Biochemist: A phenylalanine juts from a strand of our target, a CarD-like/TRCF RNAP-interacting domain-containing protein from Bacillales, toward an 82-residue minibinder.

Target: MFLVGDKVFYPIHGAGVIEAMEEKEFLGEKHLYYVLNMSLKELNIMVPVEKMSALGIRKVVEADILENVLAAMLEGQRDTALNAAQRYKLHTEKMKSGDIYEQSEVIRDLVGMSKEKVLGTSDKVMLDNAQQLLISEIELVKDVDTQQATEMLKQAVCPAEMSEIVP

Starting binder: SRERRFLRLARKLFREMLGEGGEYEEEFFKPIDKYLKLIREAKEAGDKEKLRKIKKEMKEYVKLYFGNSKEFKELEKEIDKL

Here is the predicted structure of the unmutated complex.
């Protein structure tokens, strides 16, 4: 269950904090909402309490899990047989899952491709998005600023990949 | 129509920001359809104060899902045009 003050990960918006729980009335009906403050875009959104799981919202991972993900970021196989449309579909599904290991697989695939060729526009956008989402979770798990979190990801993906993470 | 333009934009932005499909999308749009009906009724009755109140509540409802985003600001402008 989620409590006010919990650090959460929203697959589309990144990591944030549950700041409050508020009751709102619309068209004569009362509903209970979590107020989420998402750090990535300084975005405040309300989510009906019963829809948190359906949106894939989870608590941020424990620090040891995050450390394992970063340490093993480039380990494992890349899927190199997909065309651009197949790759976009696969990566989109992995990102929607909210699973940090699946998110890391997207980063691994695209970082590896960037070493072999110039990424197309959709791949660049996907890589930037996946990295920004993970950086936001690092920030909250490690209680560090964006620059520190970015550096931790850069170390995990190799120093040569820093040119692909352009804000 | 202005309603059709609004619904097209809102569905596009909802899917991009909050995810595609399912019960969550339908739960968002069910009240939207109700607000649009109330707007039509208020305009037909010439009740300008009721129209303002309905649009204000509709904006608050949409902001609940989109927050203080640029996407909300786009939808806010379209609600004003209804």
């Amino acid at each position: 269950m989620f409590l006010v003050g919990d650090k959460v990960f929203y697959p589309i918006h990144g990591a944030g904090v549950i700041e409050a729980m508020e009751e709102k009335e619309f068209l004569g009906e009362k509903h209970l909402y979590y107020v989420l403050n998402m750090s990535l875009k300084e975005l405040n959104i309300m989510v009906p309490v019963e829809k948190m799981s359906a949106l894939g919202i989870r608590k941020v991972v424990e620090a040891d899990i995050l450390e394992n993900v970063l340490a093993a970021m480039l380990e494992g196989q890349r899927d190199t047989a997909l065309n651009a449309a197949q790759r976009y579909k696969l990566h989109t599904e992995k990102m929607k899952s909210g699973d940090i290991y699946e998110q890391s697989e997207v980063i691994r695939d695209l970082v590896g491709m960037s070493k072999e060729k110039v990424l197309g526009t959709s791949d660049k956008v996907m890589l930037d998005n996946a990295q920004q989402l993970l950086i936001s979770e690092i920030e909250l798990v490690k209680d560090v600023d964006t620059q520190q979190a970015t550096e931790m990801l850069k170390q995990a993906v190799c120093p040569a990949e820093m040119s692909e993470i352009v804000p | 129509s202005r309603e059709r333009r609004f619904l097209r934009l809102a569905r596009k932005l909802f899917r991009e920001m909050l995810g595609e499909g399912g019960e969550y999308e339908e739960e968002f749009f069910k009240p939207i359809d109700k607000y649009l009906k109330l707007i039509r009724e208020a305009k037909e009755a010439g009740d300008k104060e009721k129209l303002r109140k309905i649009k204000k509540e509709m904006k608050e409802y949409v902001k609940l899902y989109f927050g203080n985003s640029k996407e909300f600001k786009e939808l806010e402008k379209e609600i004003d045009k209804l």

Structural biologist: Every structure and binding effect we discuss is computed, not measured.

Biochemist: Binder E57, in helix 3, rests against that phenylalanine, F26, and hydrogen-bonds to the target backbone at L27. What does E57D do?

Structural biologist: It is predicted to bind more weakly. Aspartate only grazes target E25, F26 and L27, probably because it is too short to keep the hydrogen bond.

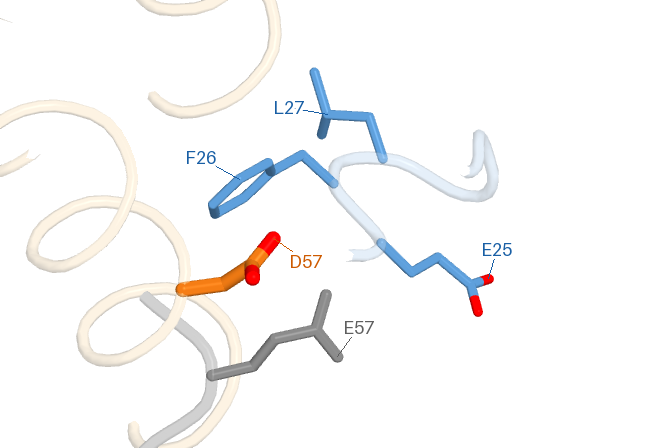
E57D near target E25, F26 and L27, with the old side chain gray, the new one orange and target residues blue. These views use one predicted model apiece and draw its polar contacts as dashes; a bond that most other predictions lack is treated as absent in the text.

Biochemist: And L64R? This helix 3 leucine nestles against target F26, Y33 and M46, and its backbone hydrogen-bonds with that of M46.

Structural biologist: The predicted effect is negative. No reliable pose emerges, but a charged group plausibly suits this hydrophobic patch poorly.

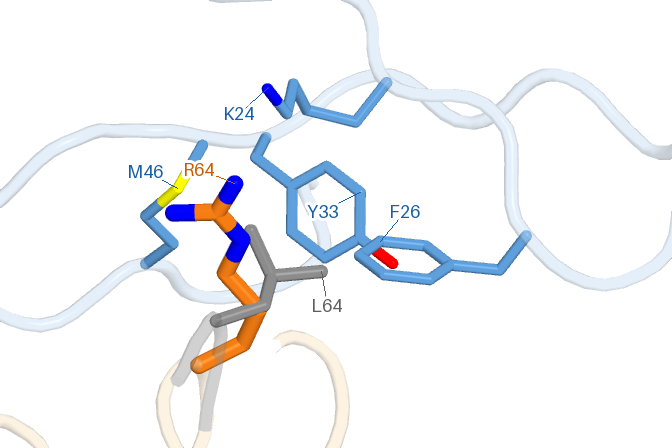
L64R beside target K24, F26, Y33 and M46.

Biochemist: What about E27R+K34F+E60F+L64Y? In helix 2, E27 forms a salt bridge with target K51 and K34 contacts target L27; E60, in helix 3, grazes F26.

Structural biologist: That design is far inferior by the score. Its placement is uncertain, and no single replacement can be blamed.

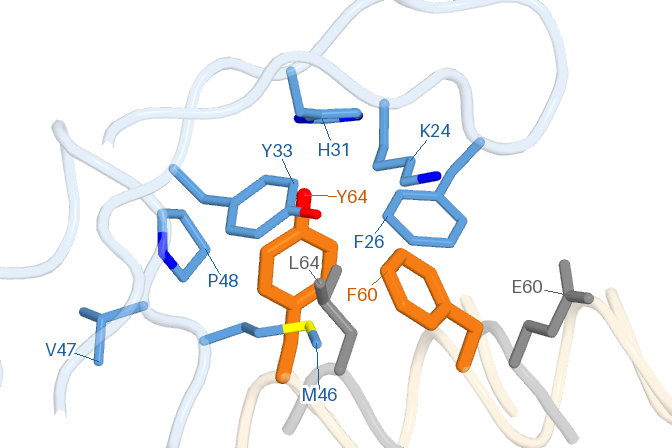
L64Y and E60F with target residues including K24, F26, Y33 and M46.

Biochemist: Take M17W+E27D+E60L+L64Y. M17, in helix 1, lightly touches target I12 and H13.

Structural biologist: Predicted affinity hardly moves. W17 meets target H13 and L43, D27 keeps the salt bridge, L60 contacts F26, and Y64 hydrogen-bonds to target K24. Tyrosine can evidently fit at 64, though the added contacts bring no net gain.

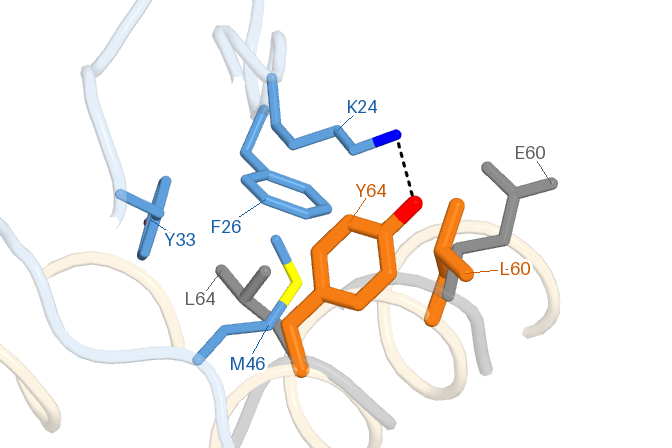
L64Y and E60L near target K24, F26, Y33 and M46.

Biochemist: How does M17Q+E44K+L64A+K70P fare? Binder E44, in helix 2, and K70, in helix 4, lack steady target contacts.

Structural biologist: It is level by the score. Q17 still grazes I12 and H13, while A64 retains only Y33. The contacts don't explain why that loss is tolerated.

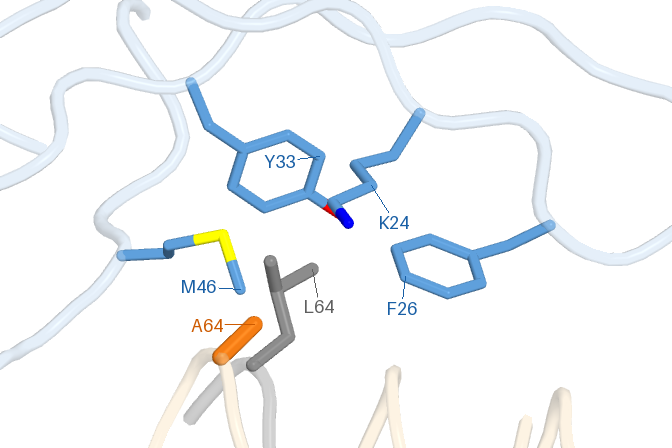
L64A facing target K24, F26, Y33 and M46.

Biochemist: And Y24F+K34E+E57W+N68Q? Y24, in helix 2, lies against target K51 and L55, while loop residue N68 skims target L43 and N44.

Structural biologist: This is computed to be strongly unfavorable, with no dependable pose. Losing the E57 hydrogen bond may contribute, but the replacements can't be separated.

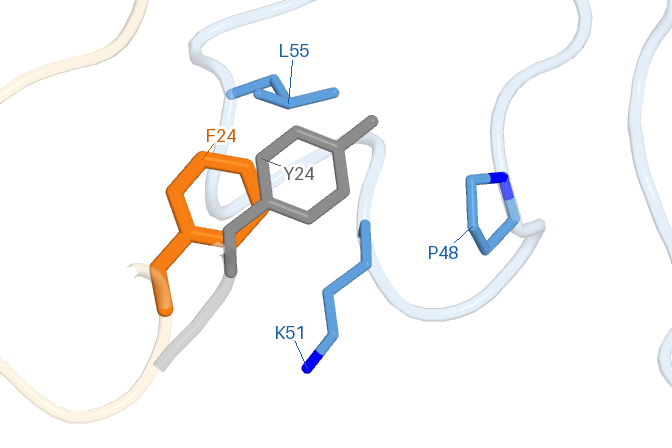
Y24F beside target P48, K51 and L55.

Biochemist: What of E23D, at a helix 2 glutamate that just reaches target K51?

Structural biologist: The predicted effect is neutral. Aspartate makes no steady contact, so that light touch probably matters little here.

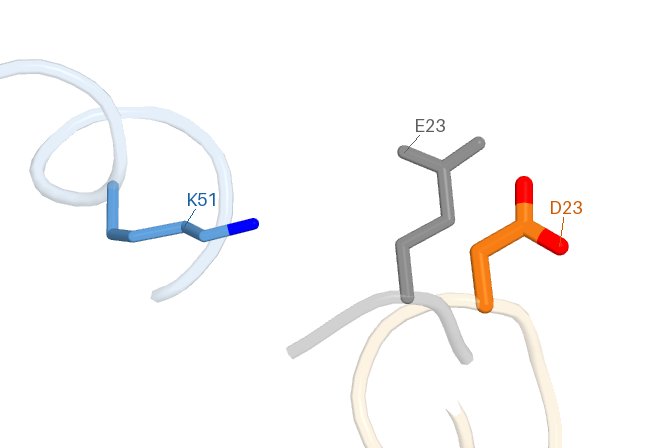
E23D near target K51.

Biochemist: E27K reverses the charge on K51's salt-bridge partner. What follows?

Structural biologist: It is expected to reduce affinity. The new lysine sits close to K51, presumably turning attraction into repulsion.

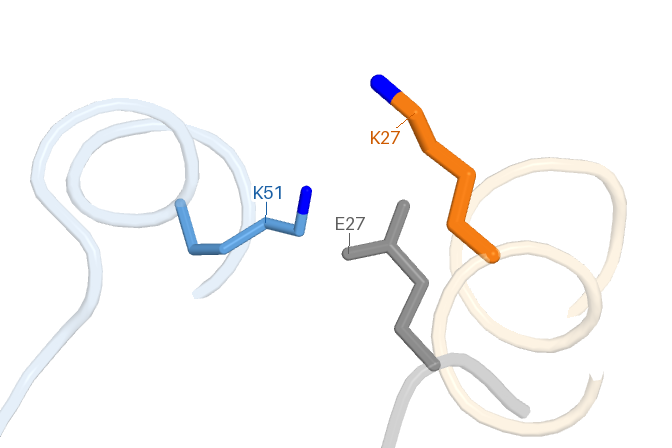
E27K next to target K51.

Biochemist: And Y24D, replacing the ring against target K51 and L55?

Structural biologist: Modelled binding is about the same. Aspartate still contacts L55, suggesting the ring is dispensable.

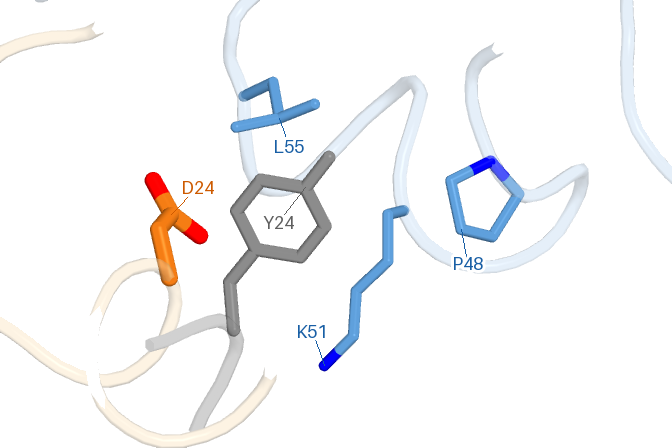
Y24D with target P48, K51 and L55.

Biochemist: Consider M17H+L18H+Y24I+S69I. L18, in helix 1, brushes target Y10, I12, H13 and L55; loop residue S69 skims target L43.

Structural biologist: No clear change is predicted. H18 gains a hydrogen bond to Y10 and I24 keeps L55 but not K51, so gains and losses might cancel.

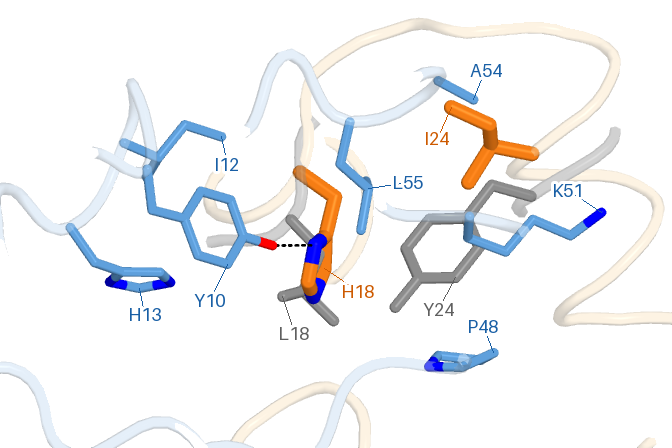
Y24I and L18H with target residues including Y10, K51 and L55.

Biochemist: What does E57V do to the glutamate that contacts target F26 and L27?

Structural biologist: The design is predicted to bind far more weakly, and its pose is unresolved. Valine's side chain cannot hydrogen-bond; together with E57D, this suggests that both reach and an acceptor matter.

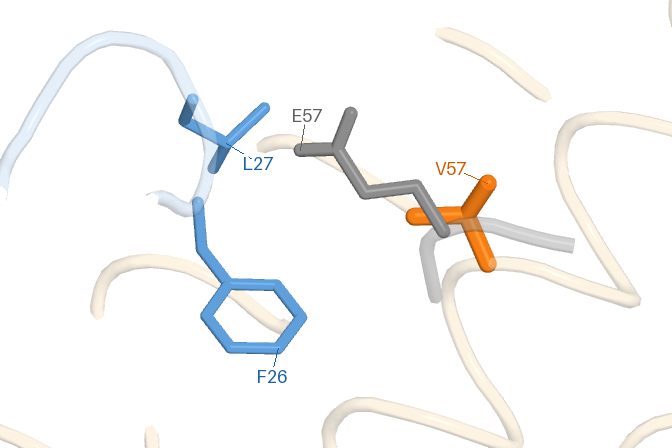
E57V beside target F26 and L27.

Biochemist: Still on the starting binder, what about L64V, against target F26, Y33 and M46?

Structural biologist: It is predicted to bind much more tightly and becomes the best design so far. Valine keeps those contacts and the backbone hydrogen bond, while binder M17 gains contact with target L43. The contacts hardly explain so large a gain; perhaps a compact, branched side chain seats the binder better.

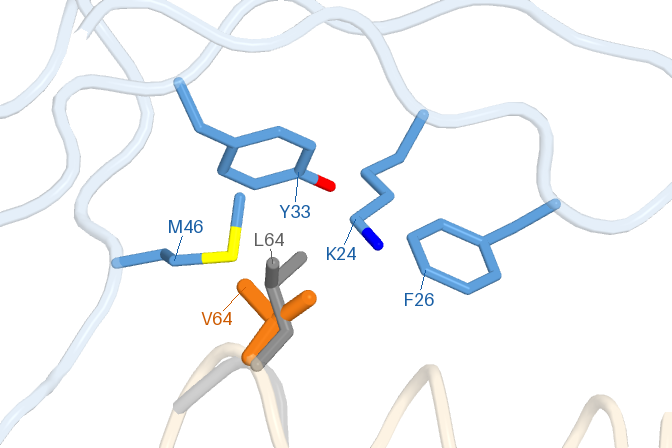
L64V among target K24, F26, Y33 and M46.

Biochemist: With V64 kept, what does L18H alone do? The leucine grazes target Y10, I12 and H13.

Structural biologist: It is expected to enhance affinity and is carried forward. Histidine hydrogen-bonds to Y10, likely turning a loose contact into a specific one. Its earlier companions, or the leucine then at 64, may have masked this benefit.

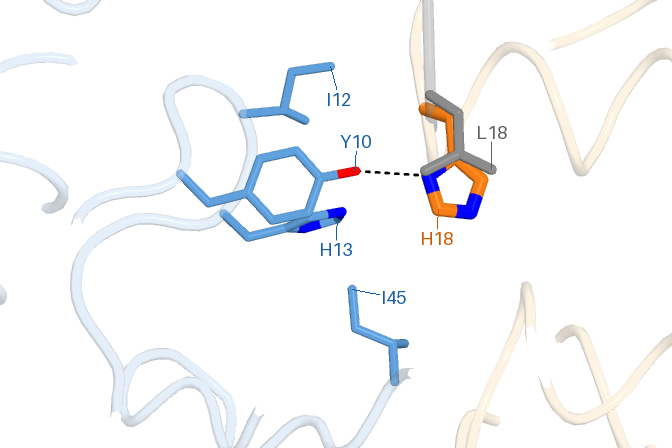
L18H near target Y10, I12, H13 and I45.

Biochemist: And adding E16Q+P31A+K50R+Y65V? Binder E16, in helix 1, and K50, in helix 3, have no steady contacts. P31, in helix 2, skims target L27; Y65, in helix 3, brushes target I45 and P48.

Structural biologist: The combination is superior by the score, so all four join the best design so far. Q16, A31 and V65 touch the target only lightly, and R50 has no steady contact. However, binder M17 and H18 now press against I45, and V64 against target K24. The helices may settle closer, though no replacement can be singled out.

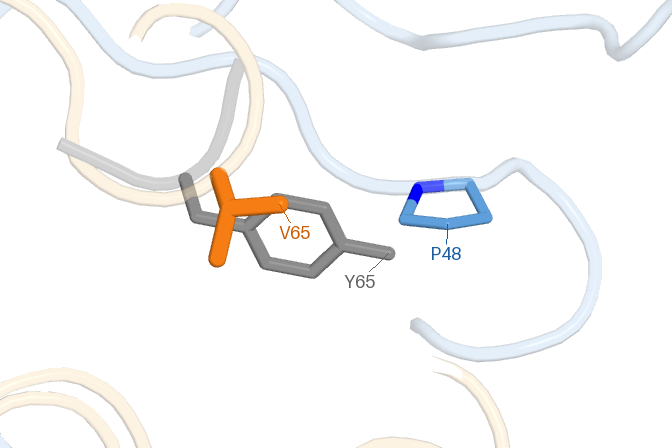
Y65V beside target P48.

Biochemist: What about H18Y, where histidine hydrogen-bonds to target Y10 and leans on I45?

Structural biologist: That is computed to be unfavorable. Tyrosine lies against target Y10 and L55 but loses the hydrogen bond, probably because its longer side chain puts the polar group elsewhere.

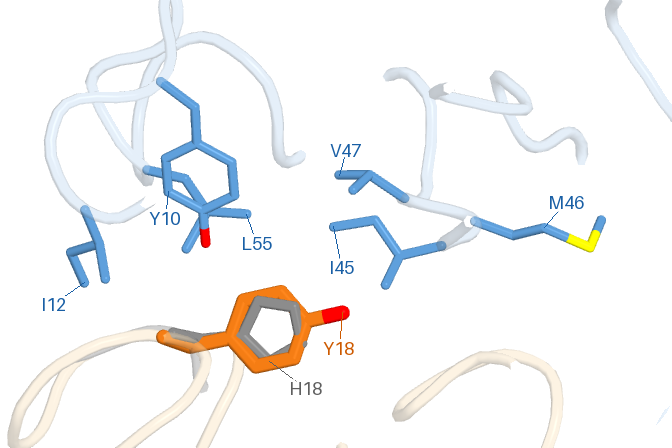
H18Y with target residues including Y10, I45 and L55.

Biochemist: And M17W alone? The methionine contacts target I45, and its backbone hydrogen-bonds to target H13.

Structural biologist: The design is inferior by the score. Tryptophan adds packing with H13 and L43, but binder H18 loses I45, and V64 and N68 lose hydrogen bonds to the target backbone at M46 and E42. Its bulk may lever the binder out of position.

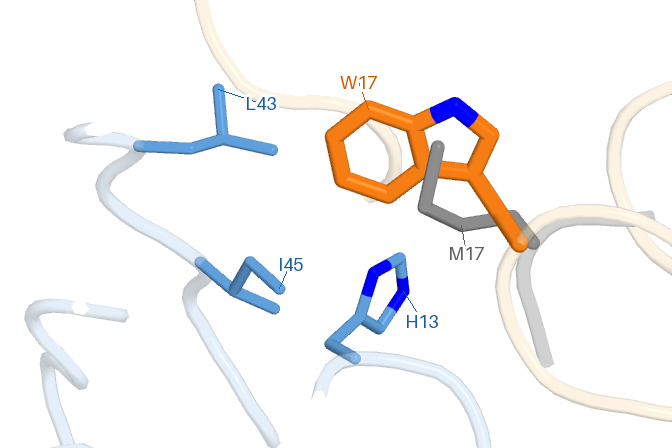
M17W against target H13, L43 and I45.

Biochemist: What does F66A do? This helix 3 phenylalanine grazes target L43 and I45.

Structural biologist: Predicted binding is essentially unchanged, so F66 stays. Alanine has no steady contact, while binder M17 and N68 settle against L43, perhaps compensating.

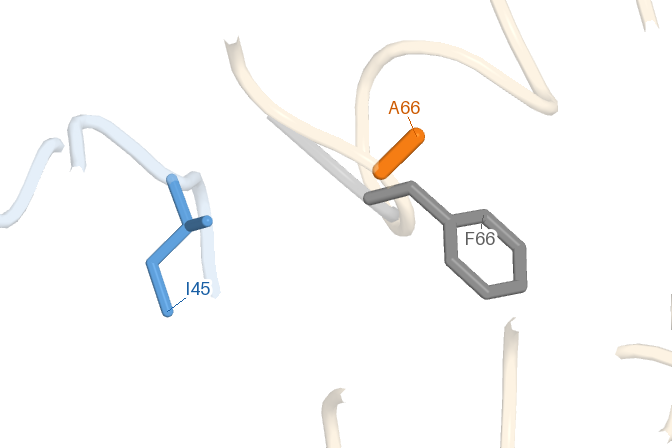
F66A near target I45.

Biochemist: Which design is best overall?

Structural biologist: The one carrying E16Q+L18H+P31A+K50R+L64V+Y65V. It has a confidently modelled interface and is predicted to bind far more tightly than the start.

Its sequence: SRERRFLRLARKLFRQMHGEGGEYEEEFFKAIDKYLKLIREAKEAGDKERLRKIKKEMKEYVKVVFGNSKEFKELEKEIDKL

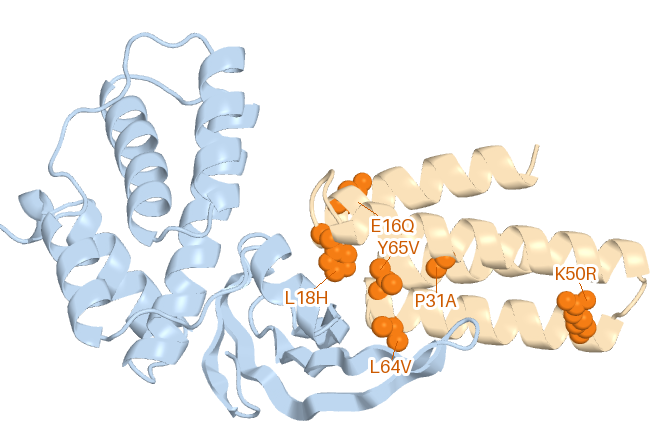
The final complex, with the target pale blue, the binder pale orange and side chains that differ from the start as orange spheres.

Biochemist: So what does this target want from a binder?

Structural biologist: The predictions favor valine at binder position 64, against target K24, F26, Y33 and M46, with its backbone bonded to M46. They favor glutamate at 57 to reach the L27 backbone, histidine at 18 to bond with Y10, and an acidic residue at 27 facing K51.

Around these, binder Y61 covers target F26, K34 and Y35 meet target L27, and M17 lies on target I45. Binder E23 also pairs with K51, the more tolerant position 24 contacts L55, and N68 hydrogen-bonds to the target backbone at E42 and N44.

The predictions disfavor shortening 57, a positive charge at 27 or 64, and, in the final interface, tryptophan at 17 or tyrosine at 18, where new packing comes at the cost of hydrogen bonds.